# A nanobody against a DUF3297 domain

A phenylalanine on a helix of the target marked this binding site, where a patch of hydrophobic side chains met a rim of charged loops. The target was a DUF3297 domain-containing protein from Malikia, and the binder was a 124-residue nanobody.

Target sequence: MSDNRPALPDHLSIDPRSPHHVAAVFEHDIGILFNGKDRSDVCEYCISEGWVKVPAGKTVDRKGFPLLIKLKGQVEVFYR

Starting nanobody: QVQLVESGGGLVQTGDSLRLSCAASGRDSFILNMGWFRQAPGKERELVAAIKWGSKRAYYADFAKGRFTISRDNAKNMLYLRMSSLKPEDTAVYYCAASFGISPRGIHDDVHYWGQGTQVTVSS

Predicted complex (target, then binder):
């Protein structure tokens, strides 16, 4: 049985209210390289625009969402 | 705001089983990676087990393989750790942990929420 995991989108967010949230991909082990380095803290990425958003420390807002900062660079995504 | 509350710790004897529970409140439709850590006196906090959203795949530290089982009930917002064949070396404070991130590997590096901990003491 082949494993036909859905294609990873160009833009993906963990926020289910975002238009860039694609719930089906989160069932799988997603890997992200930022400037060639594996990062485990990415909460949103865009490959074509070349950025990731990562938590700004351990701070969260009053709804429990991490406060994010944008880092510009090369983004590659894959399933492990 | 997400709060994690552990329960189920206590004093048990070598060879006993124990189930730890973690209630997650304030958690919504976010995808969280969750896990259990432990810290024995004088030692650094270490990952015990972690589970991806959906409860399909779990990671276990070598000392936990074959003895501990992590599970998750998304409907109840509960995380569990069933510990069997307990040894004095398992004596520690056990912490529930959660992280945000697209990658489930974030629980290893980027814990965002910690519980207060529950003491497990295993006597000889």
């Amino acid at each position: 049985m082949s494993d036909n995991r859905p294609a990873l989108p160009d833009h993906l967010s963990i926020d289910p209210r975002s238009p860039h949230h694609v719930a089906a991909v989160f069932e799988h082990d997603i890997g992200i390289l930022f400037n060639g380095k594996d990062r485990s803290d990415v909460c949103e990425y865009c490959i074509s625009e070349g950025w990731v958003k990562v938590p700004a420390g351990k701070t969260v807002d009053r709804k429990g969402f991490p406060l994010l900062i944008k880092l510009k660079g090369q983004v590659e995504v894959f399933y492990r | 705001q997400v709060q994690l509350v552990e329960s189920g710790g206590g004093l048990v004897q070598t060879g006993d089983s124990l189930r730890l529970s973690c209630a997650a409140s304030g958690r919504d439709s976010f995808i969280l990676n969750m896990g259990w850590f432990r810290q024995a006196p004088g030692k650094e906090r270490e990952l015990v087990a972690a589970i991806k959203w959906g409860s399909k795949r779990a990671y276990y530290a070598d000392f936990a393989k074959g003895r501990f089982t992590i599970s998750r009930d998304n409907a109840k917002n509960m995380l569990y750790l069933r510990m069997s064949s307990l040894k004095p070396e398992d004596t520690a404070v056990y912490y529930c942990a959660a992280s945000f991130g697209i990658s489930p590997r974030g629980i290893h590096d980027d814990v965002h929420y910690w519980g207060q901990g529950t003491q497990v003491t295993v006597s000889s």

Numbering runs sequentially along each chain and follows no antibody scheme. Nothing was measured in a lab: every structure and outcome was a computed prediction. Each candidate was built on, and compared with, the best design so far, called the current lead.

## CDR2 and CDR3 at the polar rim

The first candidate carried R57L in CDR2, where arginine had no steady contact with the target. As a result, predicted affinity increased, and this candidate became the current lead. Leu57 packed on target His28, while binder Arg27 reached target Lys63. The leucine probably offered the histidine ring a better nonpolar surface than a mobile, charged side chain had.

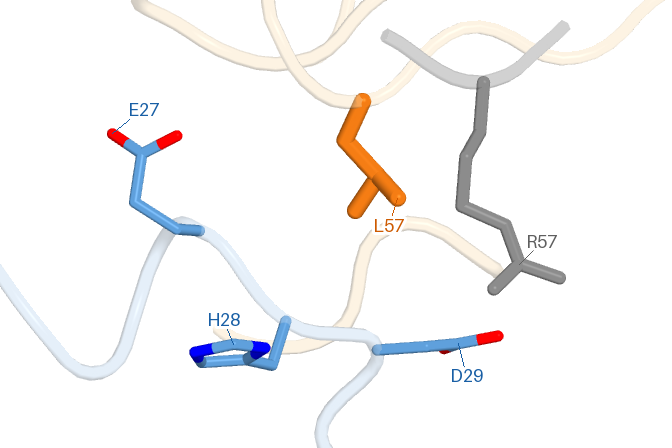
R57L beside target Glu27, His28 and Asp29, with the old side chain gray, the new one orange and target residues blue. These views use one predicted model apiece and draw its polar contacts as dashes; the text goes by what most predictions agree on, which may be fewer bonds.

S103W replaced a CDR3 serine that hydrogen-bonded to the backbone of target Ile30. In the model, the mutation appeared to compromise binding severely. Tryptophan only grazed target Asp29, Ile30 and Ser40, and neighboring binder Ile102 lost target Leu12 and Glu44. The large ring probably disturbed the loop while giving up the serine's hydrogen bond.

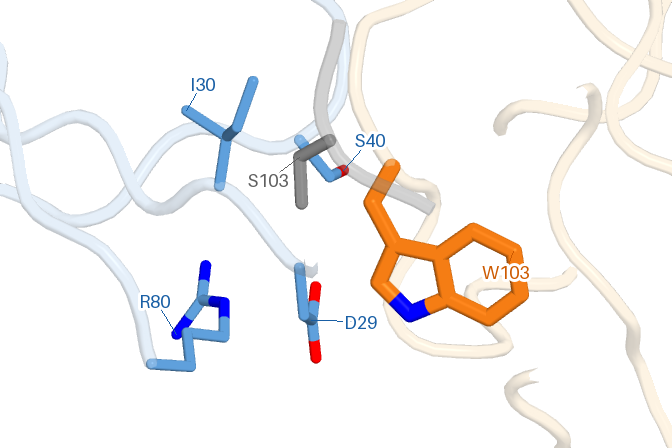
S103W with target Asp29, Ile30, Ser40 and Arg80.

R105W changed a CDR3 arginine that formed a salt bridge with target Asp29 and lay against the like-charged target Arg80. The prediction placed this candidate below the current lead. Tryptophan packed on both residues and hydrogen-bonded to Asp29, which suggested that the salt bridge was worth more than relief from the neighboring positive charge.

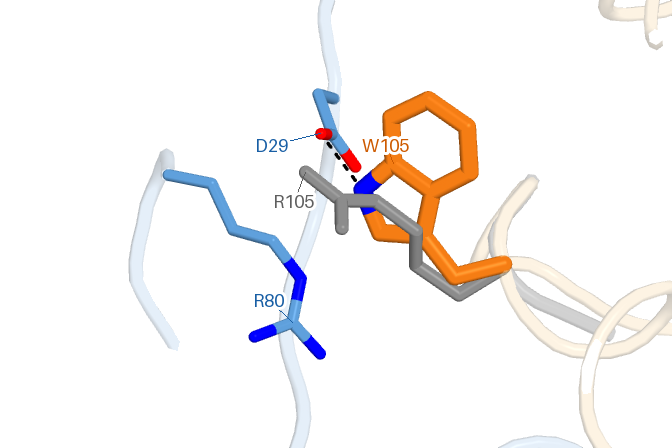
R105W with target Asp29 and Arg80.

K52Y and G106S came together. In the current lead, Lys52 of CDR2 rested on target Phe26, and Gly106 of CDR3 brushed target Ser40. With both mutations, predicted affinity held, and neither was kept. Tyr52 found no steady partner, Ser106 packed on Ser40, and binder Phe30 left target Phe65. Gains and losses may have canceled, but the two effects could not be separated.

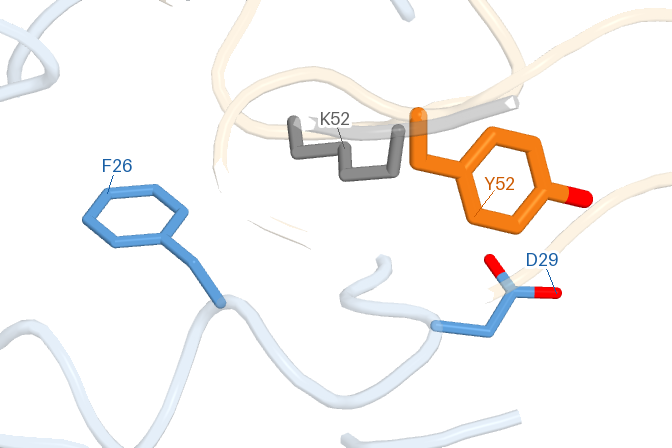
K52Y with target Phe26 and Asp29.

## CDR1 and the base of CDR3

S29D altered a CDR1 serine with no regular partner on the target. It appeared neutral for modelled binding and was set aside. The new aspartate lay against target Pro16, while binder Arg27 lost target Lys63. Proline offers a carboxylate no complementary charge, so the contact probably added little.

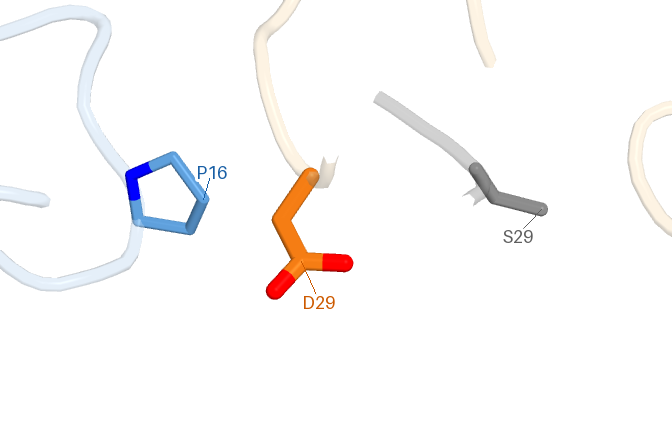
S29D near target Pro16, with the old binder laid onto the new pose.

Y113W enlarged a CDR3 tyrosine that only just reached target Val60. The candidate was predicted to be level with the current lead, which stayed in place. Tryptophan did pack on Val60, but this peripheral contact was apparently too modest to matter.

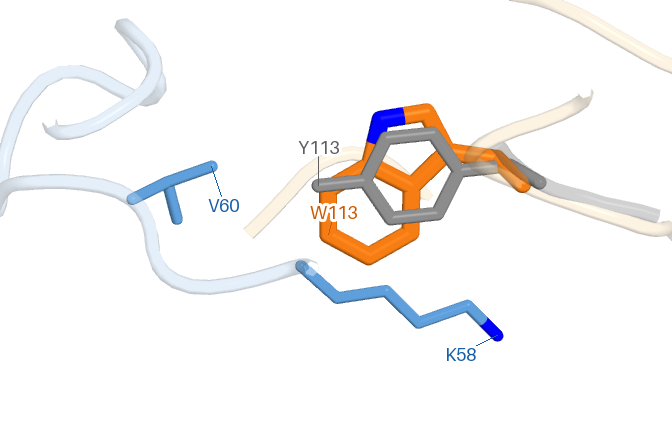
Y113W with target Lys58 and Val60.

## Around the hydrophobic patch

D28R was paired with I102G. Asp28 in CDR1 had no lasting target contact. Ile102 in CDR3 nestled among target Leu12, Ile14, Phe26, Ile30, Ile32, Val42, Cys43, Glu44 and Tyr45, and its backbone hydrogen-bonded to that of Val42. Predicted affinity fell sharply, and the binder could no longer be placed reliably. Emptying that pocket was the likelier cause, although the pairing left a contribution from D28R possible.

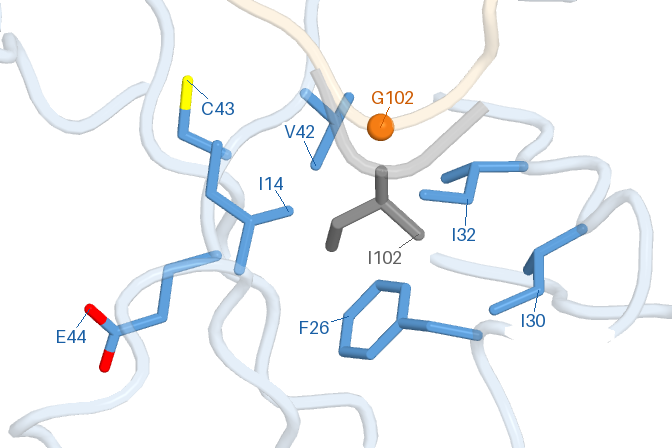
I102G with target Ile14, Phe26, Ile30, Ile32, Val42, Cys43 and Glu44.

P104A replaced a CDR3 proline that rested on target Asp29. Modelled binding appeared unchanged, and the mutation was not kept. Unlike proline, alanine has a backbone NH, and its backbone hydrogen-bonded to Asp29. Binder Ser55 also reached target Glu27, but binder Arg105 lost its salt bridge to Asp29, perhaps offsetting these gains.

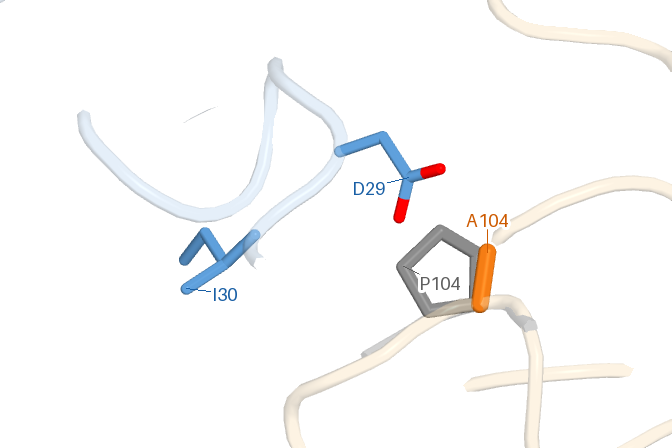
P104A with target Asp29 and Ile30.

F100N changed a CDR3 phenylalanine that packed on target Ile14, Val60 and Pro66. The prediction put it far below the current lead, with no trustworthy binding pose. A small polar amide was probably a poor substitute for an aromatic ring against these nonpolar side chains.

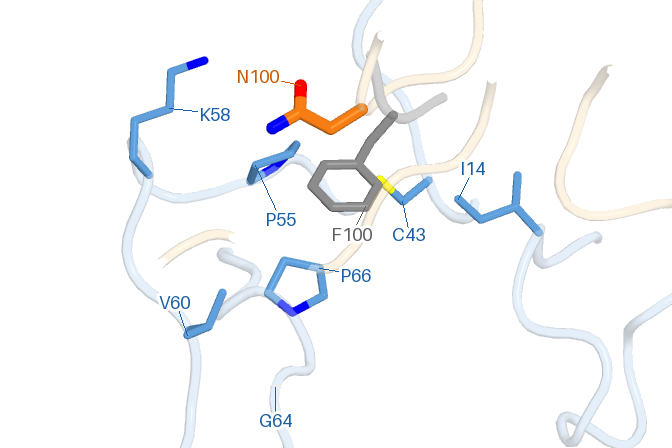
F100N with target residues including Ile14, Val60 and Pro66.

I31V shortened a CDR1 isoleucine that had touched target Phe26 in the starting design but had no steady contact in the current lead. Predicted affinity held, and isoleucine stayed. Valine merely skimmed target Pro16, and binder Arg27 lost target Lys63. Position 31 seemed to contribute little with either side chain.

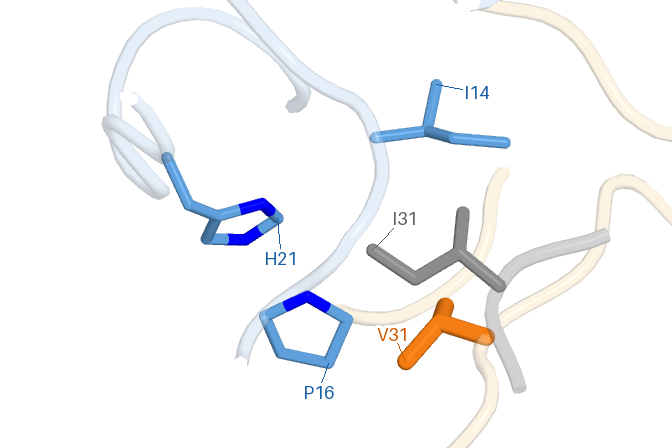
I31V with target Ile14, Pro16 and His21.

I102F put an aromatic ring in place of the isoleucine that sat in the hydrophobic pocket. In the model, this appeared to weaken binding. Phenylalanine kept most of the packing but lost target Glu44 and the backbone bond to target Val42. Binder Ser103 also traded its bond to target Ile30 for one to target Asp29. The ring seemed to fit only by shifting the loop.

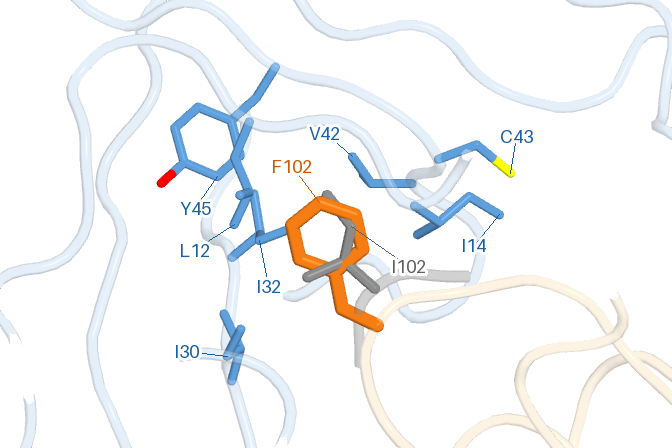
I102F with target Leu12, Ile14, Ile30, Ile32, Val42, Cys43 and Tyr45.

I102L exchanged the same pocket isoleucine for its isomer. This candidate was predicted to fall far below the current lead, and no dependable pose emerged, so contacts could not explain the loss. Isoleucine branches nearer the backbone than leucine does, and that shape may have suited both the pocket and the strand-like pairing with target Val42. Hydrophobicity alone seemed insufficient.

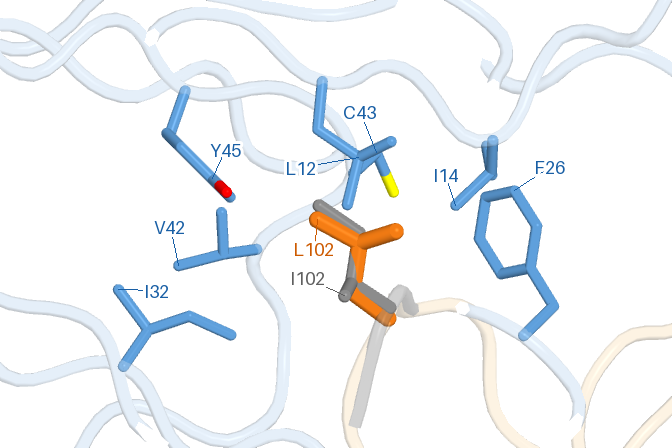
I102L with target Leu12, Ile14, Phe26, Ile32, Val42, Cys43 and Tyr45.

P104L returned to the proline lying on target Asp29. As a result, predicted affinity rose, and this candidate became the current lead. The Leu104 backbone hydrogen-bonded to Asp29. Binder Ser55 and Lys56 engaged target Glu27, and binder His112 bonded to the backbone of target Lys58. Alanine had made the same Asp29 bond without benefit, so the difference may have come from the retained Arg105 salt bridge and a better seating of the loops.

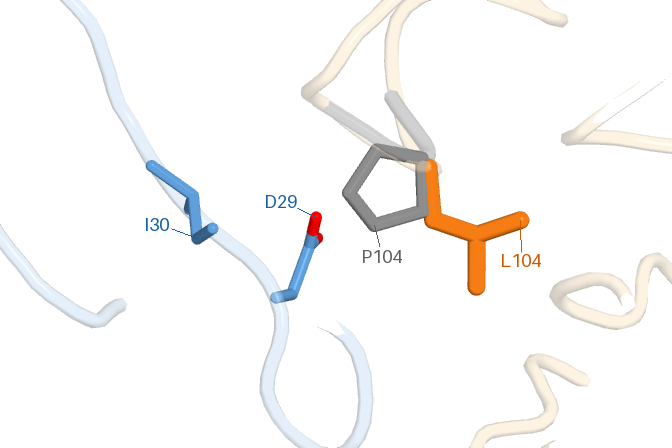
P104L with target Asp29 and Ile30.

## The loops facing target Phe26 and Phe65

F30P and K52R were made together. Phe30 in CDR1 lay on target Pro16, Arg17 and Phe65, and Lys52 lay on target Phe26. The pair appeared to boost modelled binding, and both passed into the current lead. Pro30 packed on target Gly64 and Phe65, and Arg52 hydrogen-bonded to the backbone of target Phe26 and His28. Binder Leu32 also reached Phe26, and Leu104 packed on target Asp29. Proline may have stiffened CDR1 while arginine bridged backbone carbonyls, but neither could be credited alone.

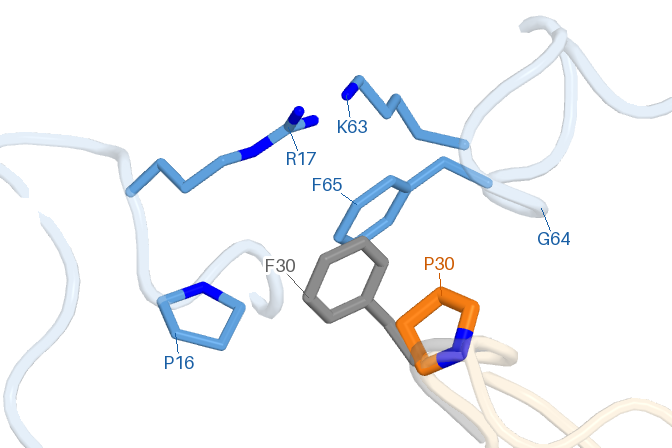
F30P with target Pro16, Arg17, Lys63, Gly64 and Phe65.

G101A added a methyl group to a CDR3 glycine that lightly touched target Ile14, Val42 and Cys43. The prediction ranked it below the current lead. Alanine packed on target Asp41, but binder Leu32 lost target Ile14 and Phe26, and the CDR1 proline shifted from target Gly64 toward Pro16. Even a methyl may have been too much where the loop ran so close to the target.

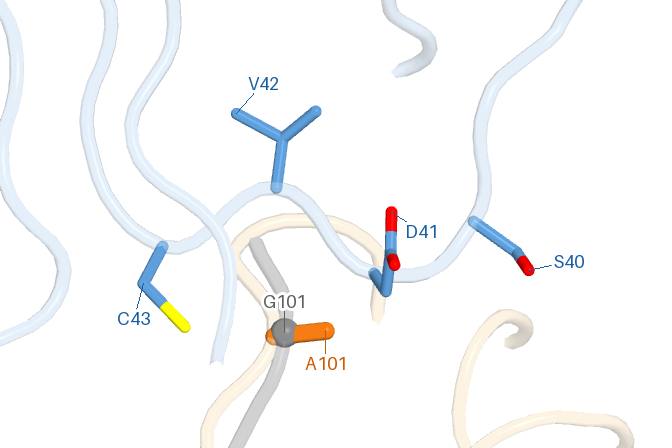
G101A with target Ser40, Asp41, Val42 and Cys43.

P30G was combined with L104F. Binder Pro30 had rested on target Gly64 and Phe65, and Leu104 had packed on and hydrogen-bonded to target Asp29. Predicted affinity dropped steeply. Phe104 kept both interactions, whereas Gly30 only brushed target Ile14 and Phe65. Binder Leu32 left target Phe26, and Arg52 lost its bonds to the target backbone. A looser CDR1 was a plausible cause, though the bulk of Phe104 could not be excluded.

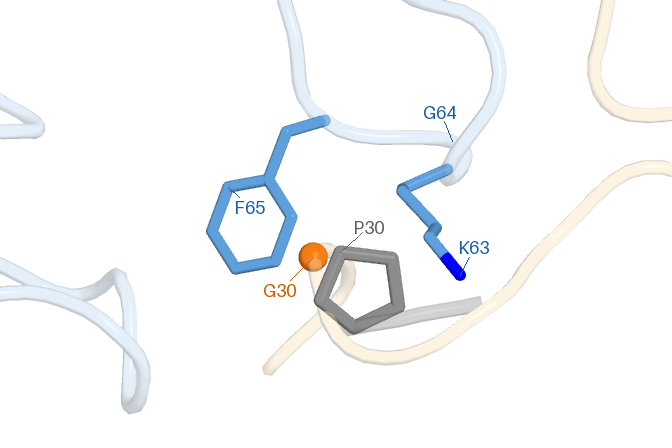
P30G with target Lys63, Gly64 and Phe65.

## CDR3 on either side of the pocket

S103D charged a serine that now hydrogen-bonded to target Arg80 as well as the backbone of target Ile30. In the model, it appeared to compromise binding. The aspartate formed a salt bridge with Arg80 but sat near target Asp29 and Asp38. The Ile30 bond disappeared, as did the bond from binder Leu104 to Asp29. Together with the tryptophan result, this suggested a need for a small, neutral hydrogen-bond donor.

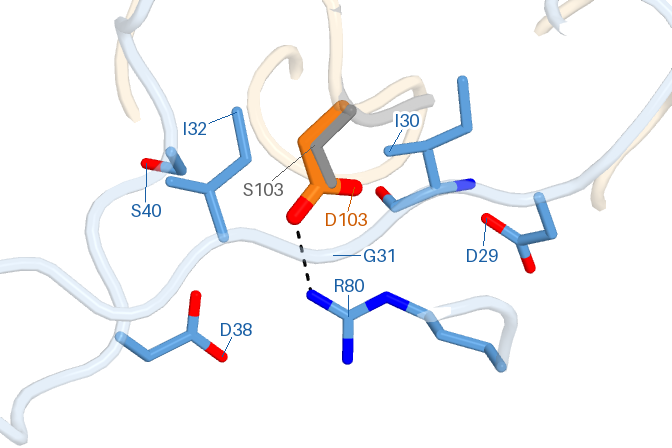
S103D with target residues including Asp29, Ile30, Asp38 and Arg80.

F100R replaced the phenylalanine that, in the current lead, covered target Val60 and Pro66. The candidate was predicted to be far weaker. Arginine kept only Pro66, while binder Pro30, Leu32 and Arg52 lost contacts with target Gly64, Phe26 and His28, respectively. Like asparagine, it probably brought too much polarity to a nonpolar surface.

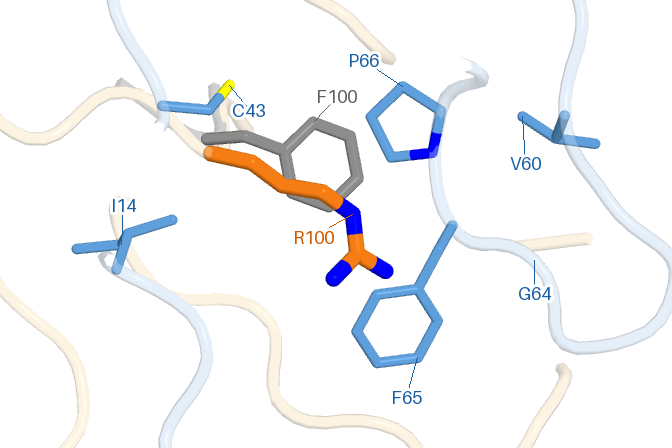
F100R with target residues including Val60, Gly64, Phe65 and Pro66.

F100W put a larger ring at the same position over target Val60 and Pro66. Predicted affinity decreased. Tryptophan packed on target Gly64, Phe65 and Pro66 but left Val60, and the same three neighboring contacts were lost as with arginine. Its aromatic character probably softened the penalty, while its size may have displaced the adjacent loops.

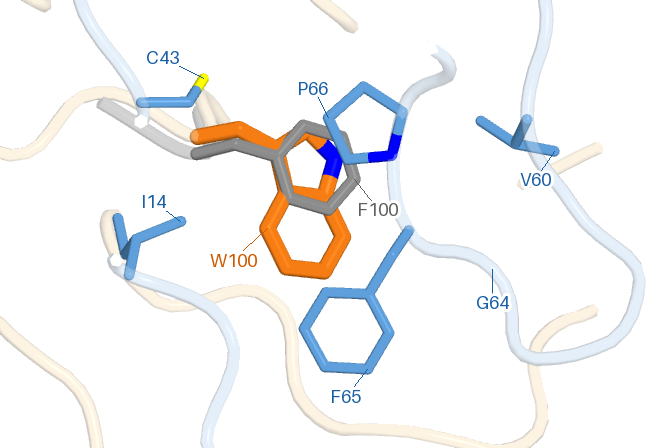
F100W with target residues including Val60, Gly64, Phe65 and Pro66.

## The whole interface

The best design overall carried R57L, P104L, F30P and K52R. It ranked far above the starting nanobody in predicted binding, and its interface was modelled with confidence.

Final nanobody: QVQLVESGGGLVQTGDSLRLSCAASGRDSPILNMGWFRQAPGKERELVAAIRWGSKLAYYADFAKGRFTISRDNAKNMLYLRMSSLKPEDTAVYYCAASFGISLRGIHDDVHYWGQGTQVTVSS

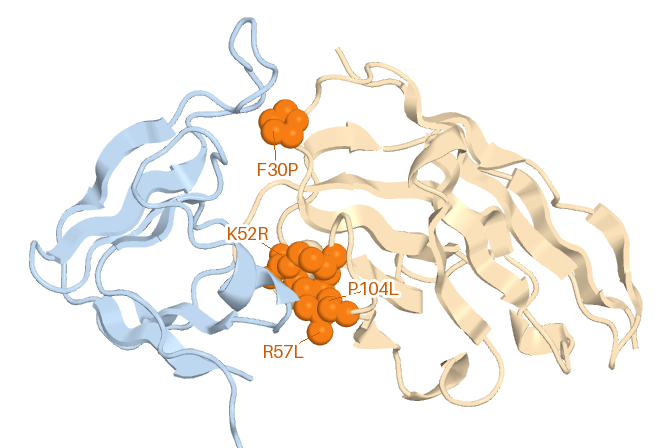
The final complex, with the target pale blue, the binder pale orange and side chains that differ from the start as orange spheres.

The predictions favored a closely fitted CDR3 core: isoleucine at 102, filling the pocket and pairing with the backbone of target Val42; phenylalanine at 100, over target Val60 and Pro66; and glycine between them. At the polar rim, they favored a small hydroxyl at 103 for the backbone of target Ile30, with leucine at 104 and a positive arginine at 105 facing target Asp29.

Around that core, the predictions preferred leucine at 57 against target His28 and, as a pair, proline at 30 by target Phe65 and arginine at 52 by the backbone of target Phe26 and His28. Binder positions 29, 31 and 113 tolerated the mutations tried without benefit. The changes to avoid, by these predictions, were a different shape at 102, polarity or extra bulk at 100, a side chain at 101, bulk or negative charge at 103, and trading the charge at 105 for an aromatic ring.